The target, an FeS cluster biogenesis domain-containing protein from Bacillota, had the sequence: MDIQVSKEAAKWYKNELDLEKNETYIRFFVRYGGFGGNIPGFSLGVSKDEPVEVHASKEVENITFYVEEKDAWYFEDNDLKIKFSRKKQEPEIAYEQRR

The starting design, an 81-residue minibinder, had the sequence: SLIEAAEKLAENVFTLSPEEKYSQLKEMAEAAKGSRFENMANSILEQFYEIHIKRGIVSEKLDESLAAHLEYLLEKIEEAQ

Predicted complex (target, then binder):
């Protein structure tokens, strides 16, 4: 699994989560509820937790974005791609089939 | 078995009380131990408890989410056979 986060999206998350200088981790996690995610009945959540058992990670704008091993099932055979929507002024989440 | 537990719950999502659904999700998680579905089942169980049991939230949208997910899970179990 690969994680891509655009620089604009990474900056947005830093502001939205109100990260301090020493807070360098952002977790993507699986939230119960919702449609439009990768798997029916779940959606993607974001938090500033610290890692325990990392499945995948990417450093962007001095932040390590990561997915925990216990959440890996949600992504199936897909990579996670986070872009920034200028129209909505918020991140857009895509699940892209791995090669 | 995991498929029996999932089918039982899927048939009754809209008629069971939160406590009854939680009890059946516990059965599902126990049946999923050691399988590739273990983390999924535990995630459902933990979050269901937090939202519906601990916080007492009742939501038709969340019931619909649970039903949709159980249908997805049953499809994946069949593909694994």
């Amino acid at each position: 699994m690969d994680i891509q986060v655009s620089k604009e999206a990474a900056k947005w998350y830093k502001n939205e989560l109100d990260l301090e200088k020493n807070e360098t981790y952002i977790r993507f996690f699986v939230r119960y509820g919702g449609f439009g995610g990768n798997i029916p009945g779940f959606s993607l959540g974001v938090s500033k937790d610290e890692p325990v058992e990392v499945h995948a990670s990417k450093e962007v704008e001095n932040i390590t974005f990561y997915v925990e091993e216990k959440d890996a099932w949600y992504f199936e055979d897909n990579d996670l791609k986070i872009k920034f929507s200028r129209k909505k002024q918020e991140p857009e989440i895509a699940y892209e089939q791995r090669r | 078995s995991l498929i029996e537990a999932a089918e039982k719950l899927a048939e009754n999502v809209f008629t069971l009380s939160p406590e009854e659904k939680y009890s059946q999700l516990k059965e599902m998680a126990e049946a999923a131990k050691g399988s590739r579905f273990e983390n999924m089942a535990n995630s459902i169980l933990e979050q269901f408890y937090e939202i519906h049991i601990k916080r007492g939230i009742v939501s038709e949208k969340l019931d619909e989410s649970l039903a949709a997910h159980l249908e997805y899970l049953l499809e994946k179990i069949e593909e694994a056979q």

The site comprised target strand residues V30, R31, Y32 and F42, glycine-rich loop segments bearing F35, I39 and P40, and nearby K70, W73 and E76. The binder faced it with helix 3 (contacts from N39 to I51) and helix 4 (L62 to Y72). All structures and outcomes were computed, and none was confirmed by experiment.

Trial 1 gave reason to expect that H69->F made binding much stronger. On binder helix 4, histidine had touched target F42 and hydrogen-bonded to the backbone of target P40. Phenylalanine gave up that bond but stayed against F42, while binder I44 gained contact with target Y32 and binder N39 left target K70. A nonpolar ring probably suited this hydrophobic patch better than a polar one. The replacement was carried forward.

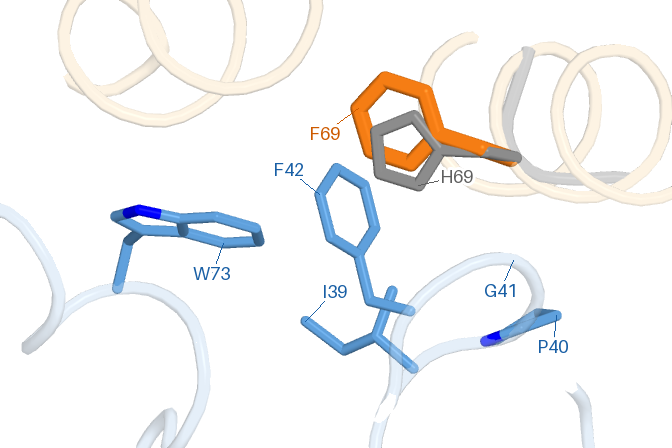
H69->F beside target I39, P40, G41, F42 and W73, with the old side chain gray, the new one orange and target residues blue. In every panel, a dashed line is a polar contact in that particular model; the text follows the consensus of the predictions, so the two can differ.

In trial 2, calculations indicated that L66->K strongly disfavored complex formation relative to the running best. The helix 4 leucine had rested against target Y32. Lysine kept that contact and added a hydrogen bond, but binder S65 and A68 lost touch with target G33 and F35, respectively. The bond may not have repaid the cost of partly burying a charge.

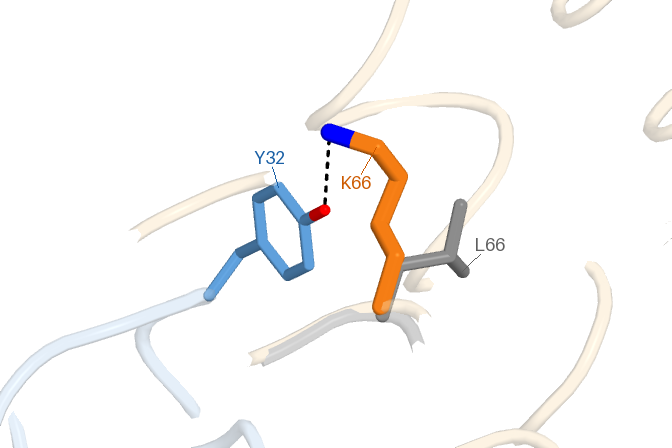
L66->K beside target Y32.

In trial 3, L66->I rendered the modelled binder less sticky toward the target. Isoleucine still met target Y32, which gained a hydrogen bond to binder H52 but lost its bond to the backbone of binder L62. Hydrophobicity alone seemed insufficient, and branching near the backbone may have disturbed the fit around the tyrosine.

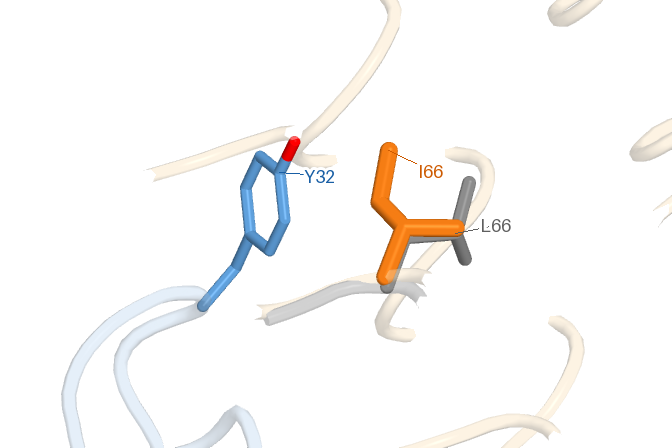
L66->I beside target Y32.

With F69->V in place in trial 4, the binder was predicted to fall far short of the running best. Valine touched target G41 and F42, but among other shifts, binder I44 and L62 no longer nestled against target Y32, and binder Y72 left target P40. Position 69 apparently needed a ring's bulk as well as nonpolar character.

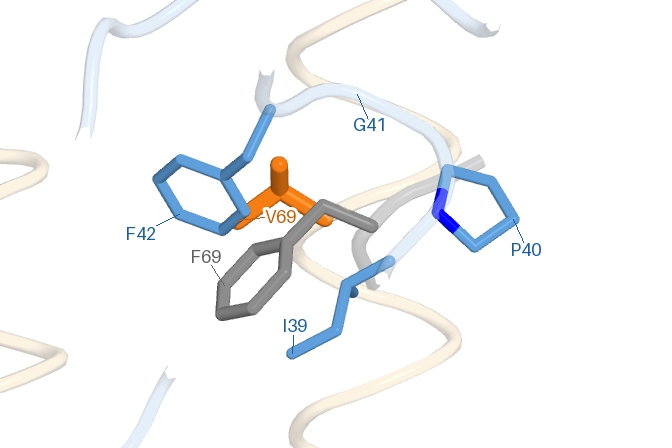
F69->V among target I39, P40, G41 and F42.

Trial 5 gave reason to expect much weaker binding from I44->F. On helix 3, phenylalanine contacted target Y32 and F42, as isoleucine had. However, Y32 exchanged binder L66 for binder H52 as a partner, and binder S65 lost target G33. The ring may have crowded an already well-filled space.

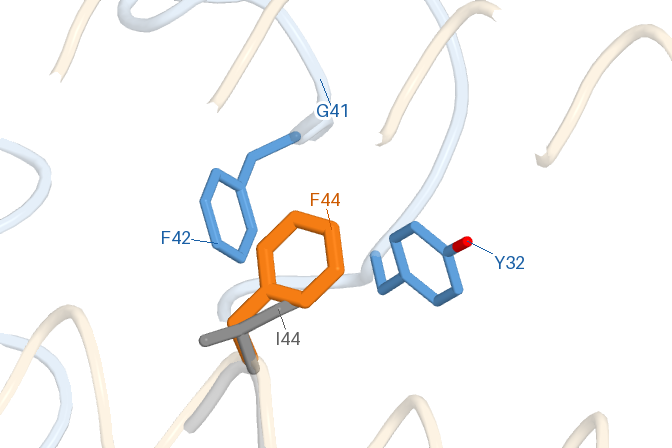
I44->F near target Y32, G41 and F42.

In trial 6, calculations indicated that Q47->R strongly disfavored association. The helix 3 glutamine had lain along target R31 and Y32, hydrogen-bonding to the backbone of target V30 and Y32. Arginine kept the V30 bond, lost the Y32 bond and approached target R27. Charge repulsion and poorer backbone pairing probably outweighed a new bond between binder S43 and target W73.

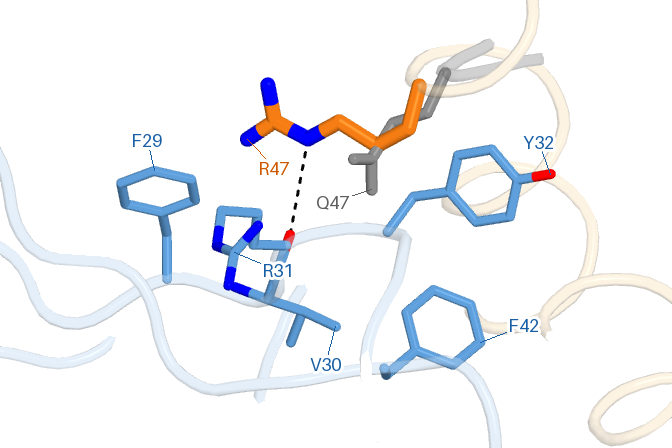
Q47->R with target F29, V30, R31, Y32 and F42.

In trial 7, K76->R left the modelled binder about as sticky as before. The helix 4 lysine had only grazed target E76, and arginine found no lasting partner. Exchanging positive side chains at this margin seemed to matter little, and lysine was retained.

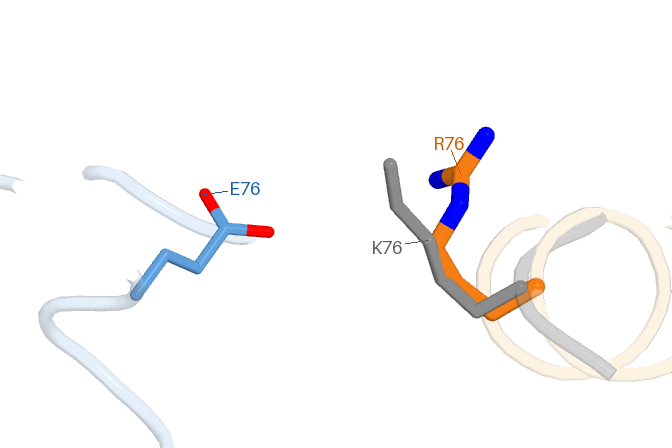
Binder K76->R near target E76.

With E64->F in place in trial 8, the binder was predicted to roughly match the running best. Both side chains merely brushed target F35 from helix 4, suggesting that the new ring achieved no useful stacking. Glutamate was retained.

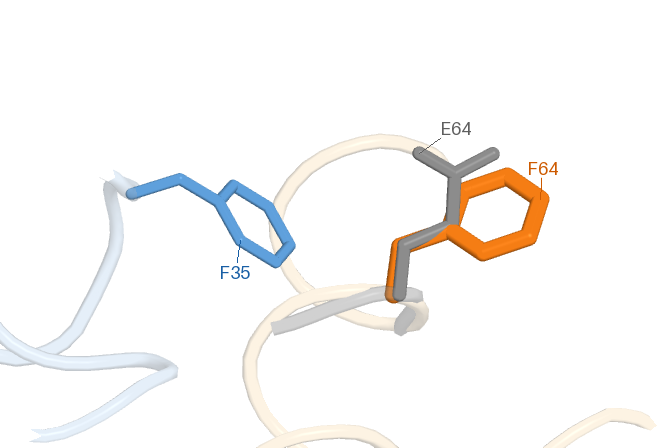
E64->F near target F35.

Trial 9 gave reason to expect that Q47->E made binding much weaker. Glutamate remained against target Y32 but lost the bonds to the target backbone at V30 and Y32. Although similar to glutamine in shape, it lacks the amide that donates hydrogen bonds to backbone carbonyls. New bonds from binder S43 and H52 apparently did not compensate.

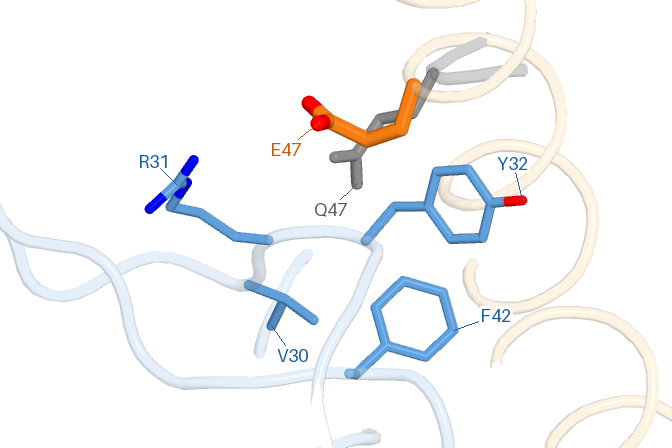
Q47->E with target V30, R31, Y32 and F42.

In trial 10, calculations indicated that I44->L favored complex formation. Leucine contacted target Y32 and F42 just as isoleucine had, and binder I51 withdrew from Y32, so the contacts did not explain the gain. Leucine's shape or greater helix propensity may have helped. The replacement joined H69->F in the running best.

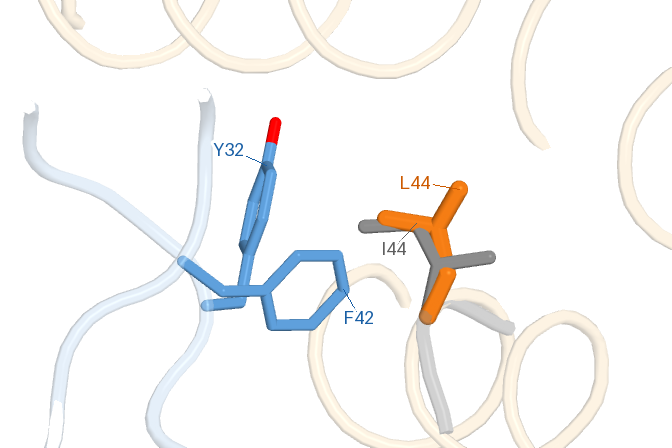
I44->L beside target Y32 and F42.

In trial 11, Q47->R, now alongside L44, rendered the modelled binder far less sticky. Arginine again approached the like charge of target R27, and this time kept none of glutamine's bonds to the target backbone. The mismatch thus seemed to persist with either side chain at binder position 44.

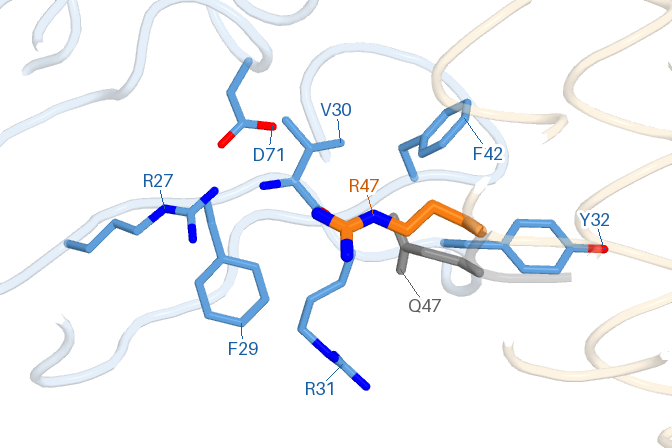
Q47->R with target R27, F29, V30, R31, Y32, F42 and D71.

With L62->R in place in trial 12, the binder was predicted to underperform the running best. The helix 4 leucine had held target Y32 through side-chain packing and a hydrogen bond from its own backbone. Arginine kept that bond and also bonded to the tyrosine's backbone, but lost the packing, which was probably worth more.

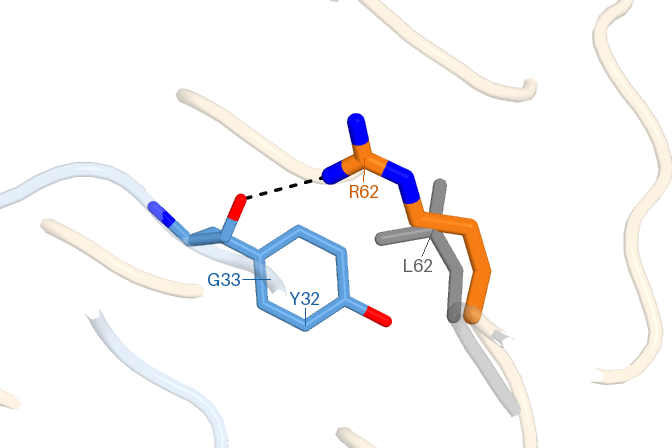
L62->R beside target Y32 and G33.

Trial 13 gave reason to expect much weaker binding from L62->S. The backbone bond to target Y32 survived, but neither serine nor binder L66 lay against that tyrosine, and binder S65 lost target G33 and G41. Removing leucine's bulk seemed to loosen the neighboring interface.

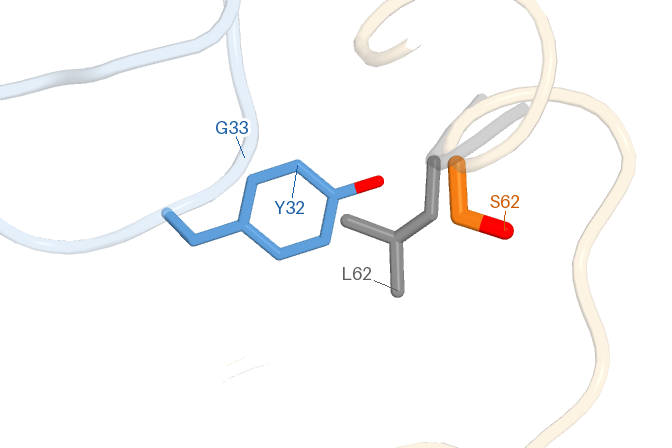
L62->S beside target Y32 and G33.

In trial 14, calculations indicated that L62->V strongly disfavored complex formation. Valine preserved both the backbone bond and the packing with target Y32, and only the contact between binder E64 and target F35 disappeared. This hardly explained so large a loss, although valine's shorter reach and lower helix propensity may have contributed.

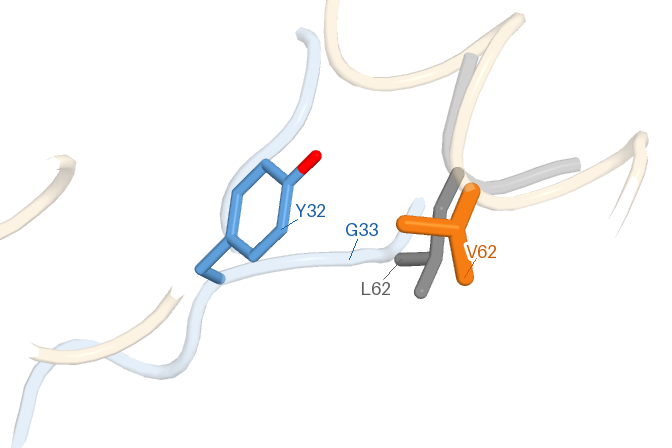
L62->V beside target Y32 and G33.

In trial 15, S65->T rendered the modelled binder far less sticky. The helix 4 serine had fitted against target G33 and G41 while hydrogen-bonding to the backbone of target G34. Threonine lost that bond and touched target Y32, which no longer packed with binder L62. Its extra methyl group probably left too little room to orient the hydroxyl.

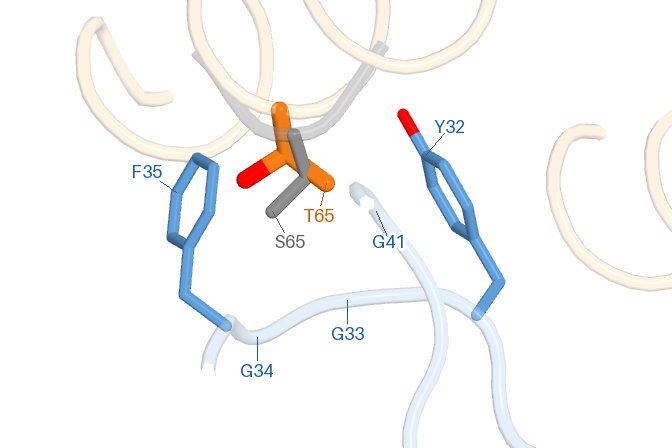
S65->T among target Y32, G33, G34, F35 and G41.

With Q47->F in place in trial 16, the binder was predicted to trail the running best by a wide margin. The ring contacted target V30, Y32 and F42 but could not reproduce glutamine's hydrogen bonds. Target Y32 also lost its bond to binder L62 and its contact with binder L66. Nonpolar surface appeared to be a poor substitute for pairing with the strand.

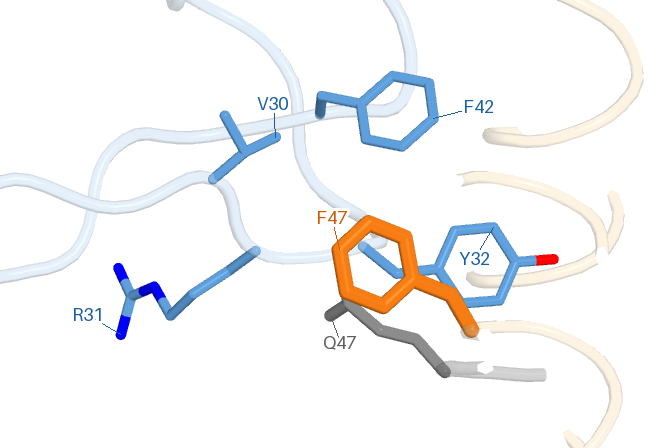
Q47->F with target V30, R31, Y32 and F42.

The best design overall carried H69->F + I44->L and had the sequence: SLIEAAEKLAENVFTLSPEEKYSQLKEMAEAAKGSRFENMANSLLEQFYEIHIKRGIVSEKLDESLAAFLEYLLEKIEEAQ

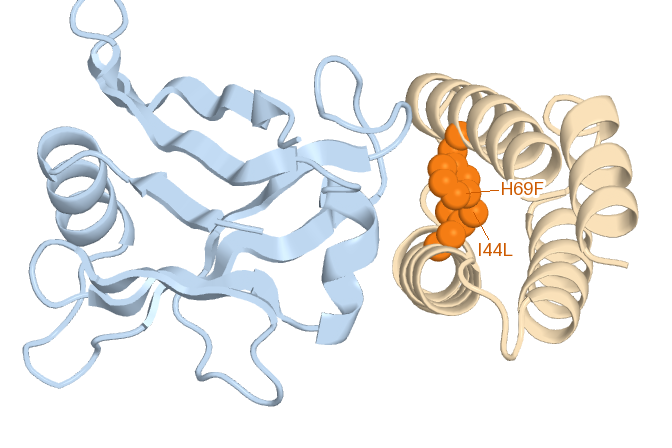
The final complex, with the target pale blue, the binder pale orange and the side chains of H69->F + I44->L as orange spheres.

This design was predicted to bind far better than the start, and its interface was modelled with confidence. In it, binder F69 reached target I39 as well as F42, and binder K76 formed a salt bridge with target E76. Binder M40 met target W73, binder A68 met target F35, and binder Y72 engaged target I39, P40 and E76, although these three positions were never varied.

Overall, the predictions favored a binder that surrounded target Y32 with leucines at positions 44, 62 and 66 and covered target F42 with L44 and a phenylalanine at 69. They also favored precise hydrogen bonding to the target backbone, through a neutral glutamine at binder position 47 and a small serine at 65. Binder positions 64 and 76 each tolerated the one replacement tried. The predictions argued against charge at 47, 62 or 66, phenylalanine at 44 or 47, smaller side chains at 62 or 69, and beta-branched residues at 44, 62, 65, 66 or 69.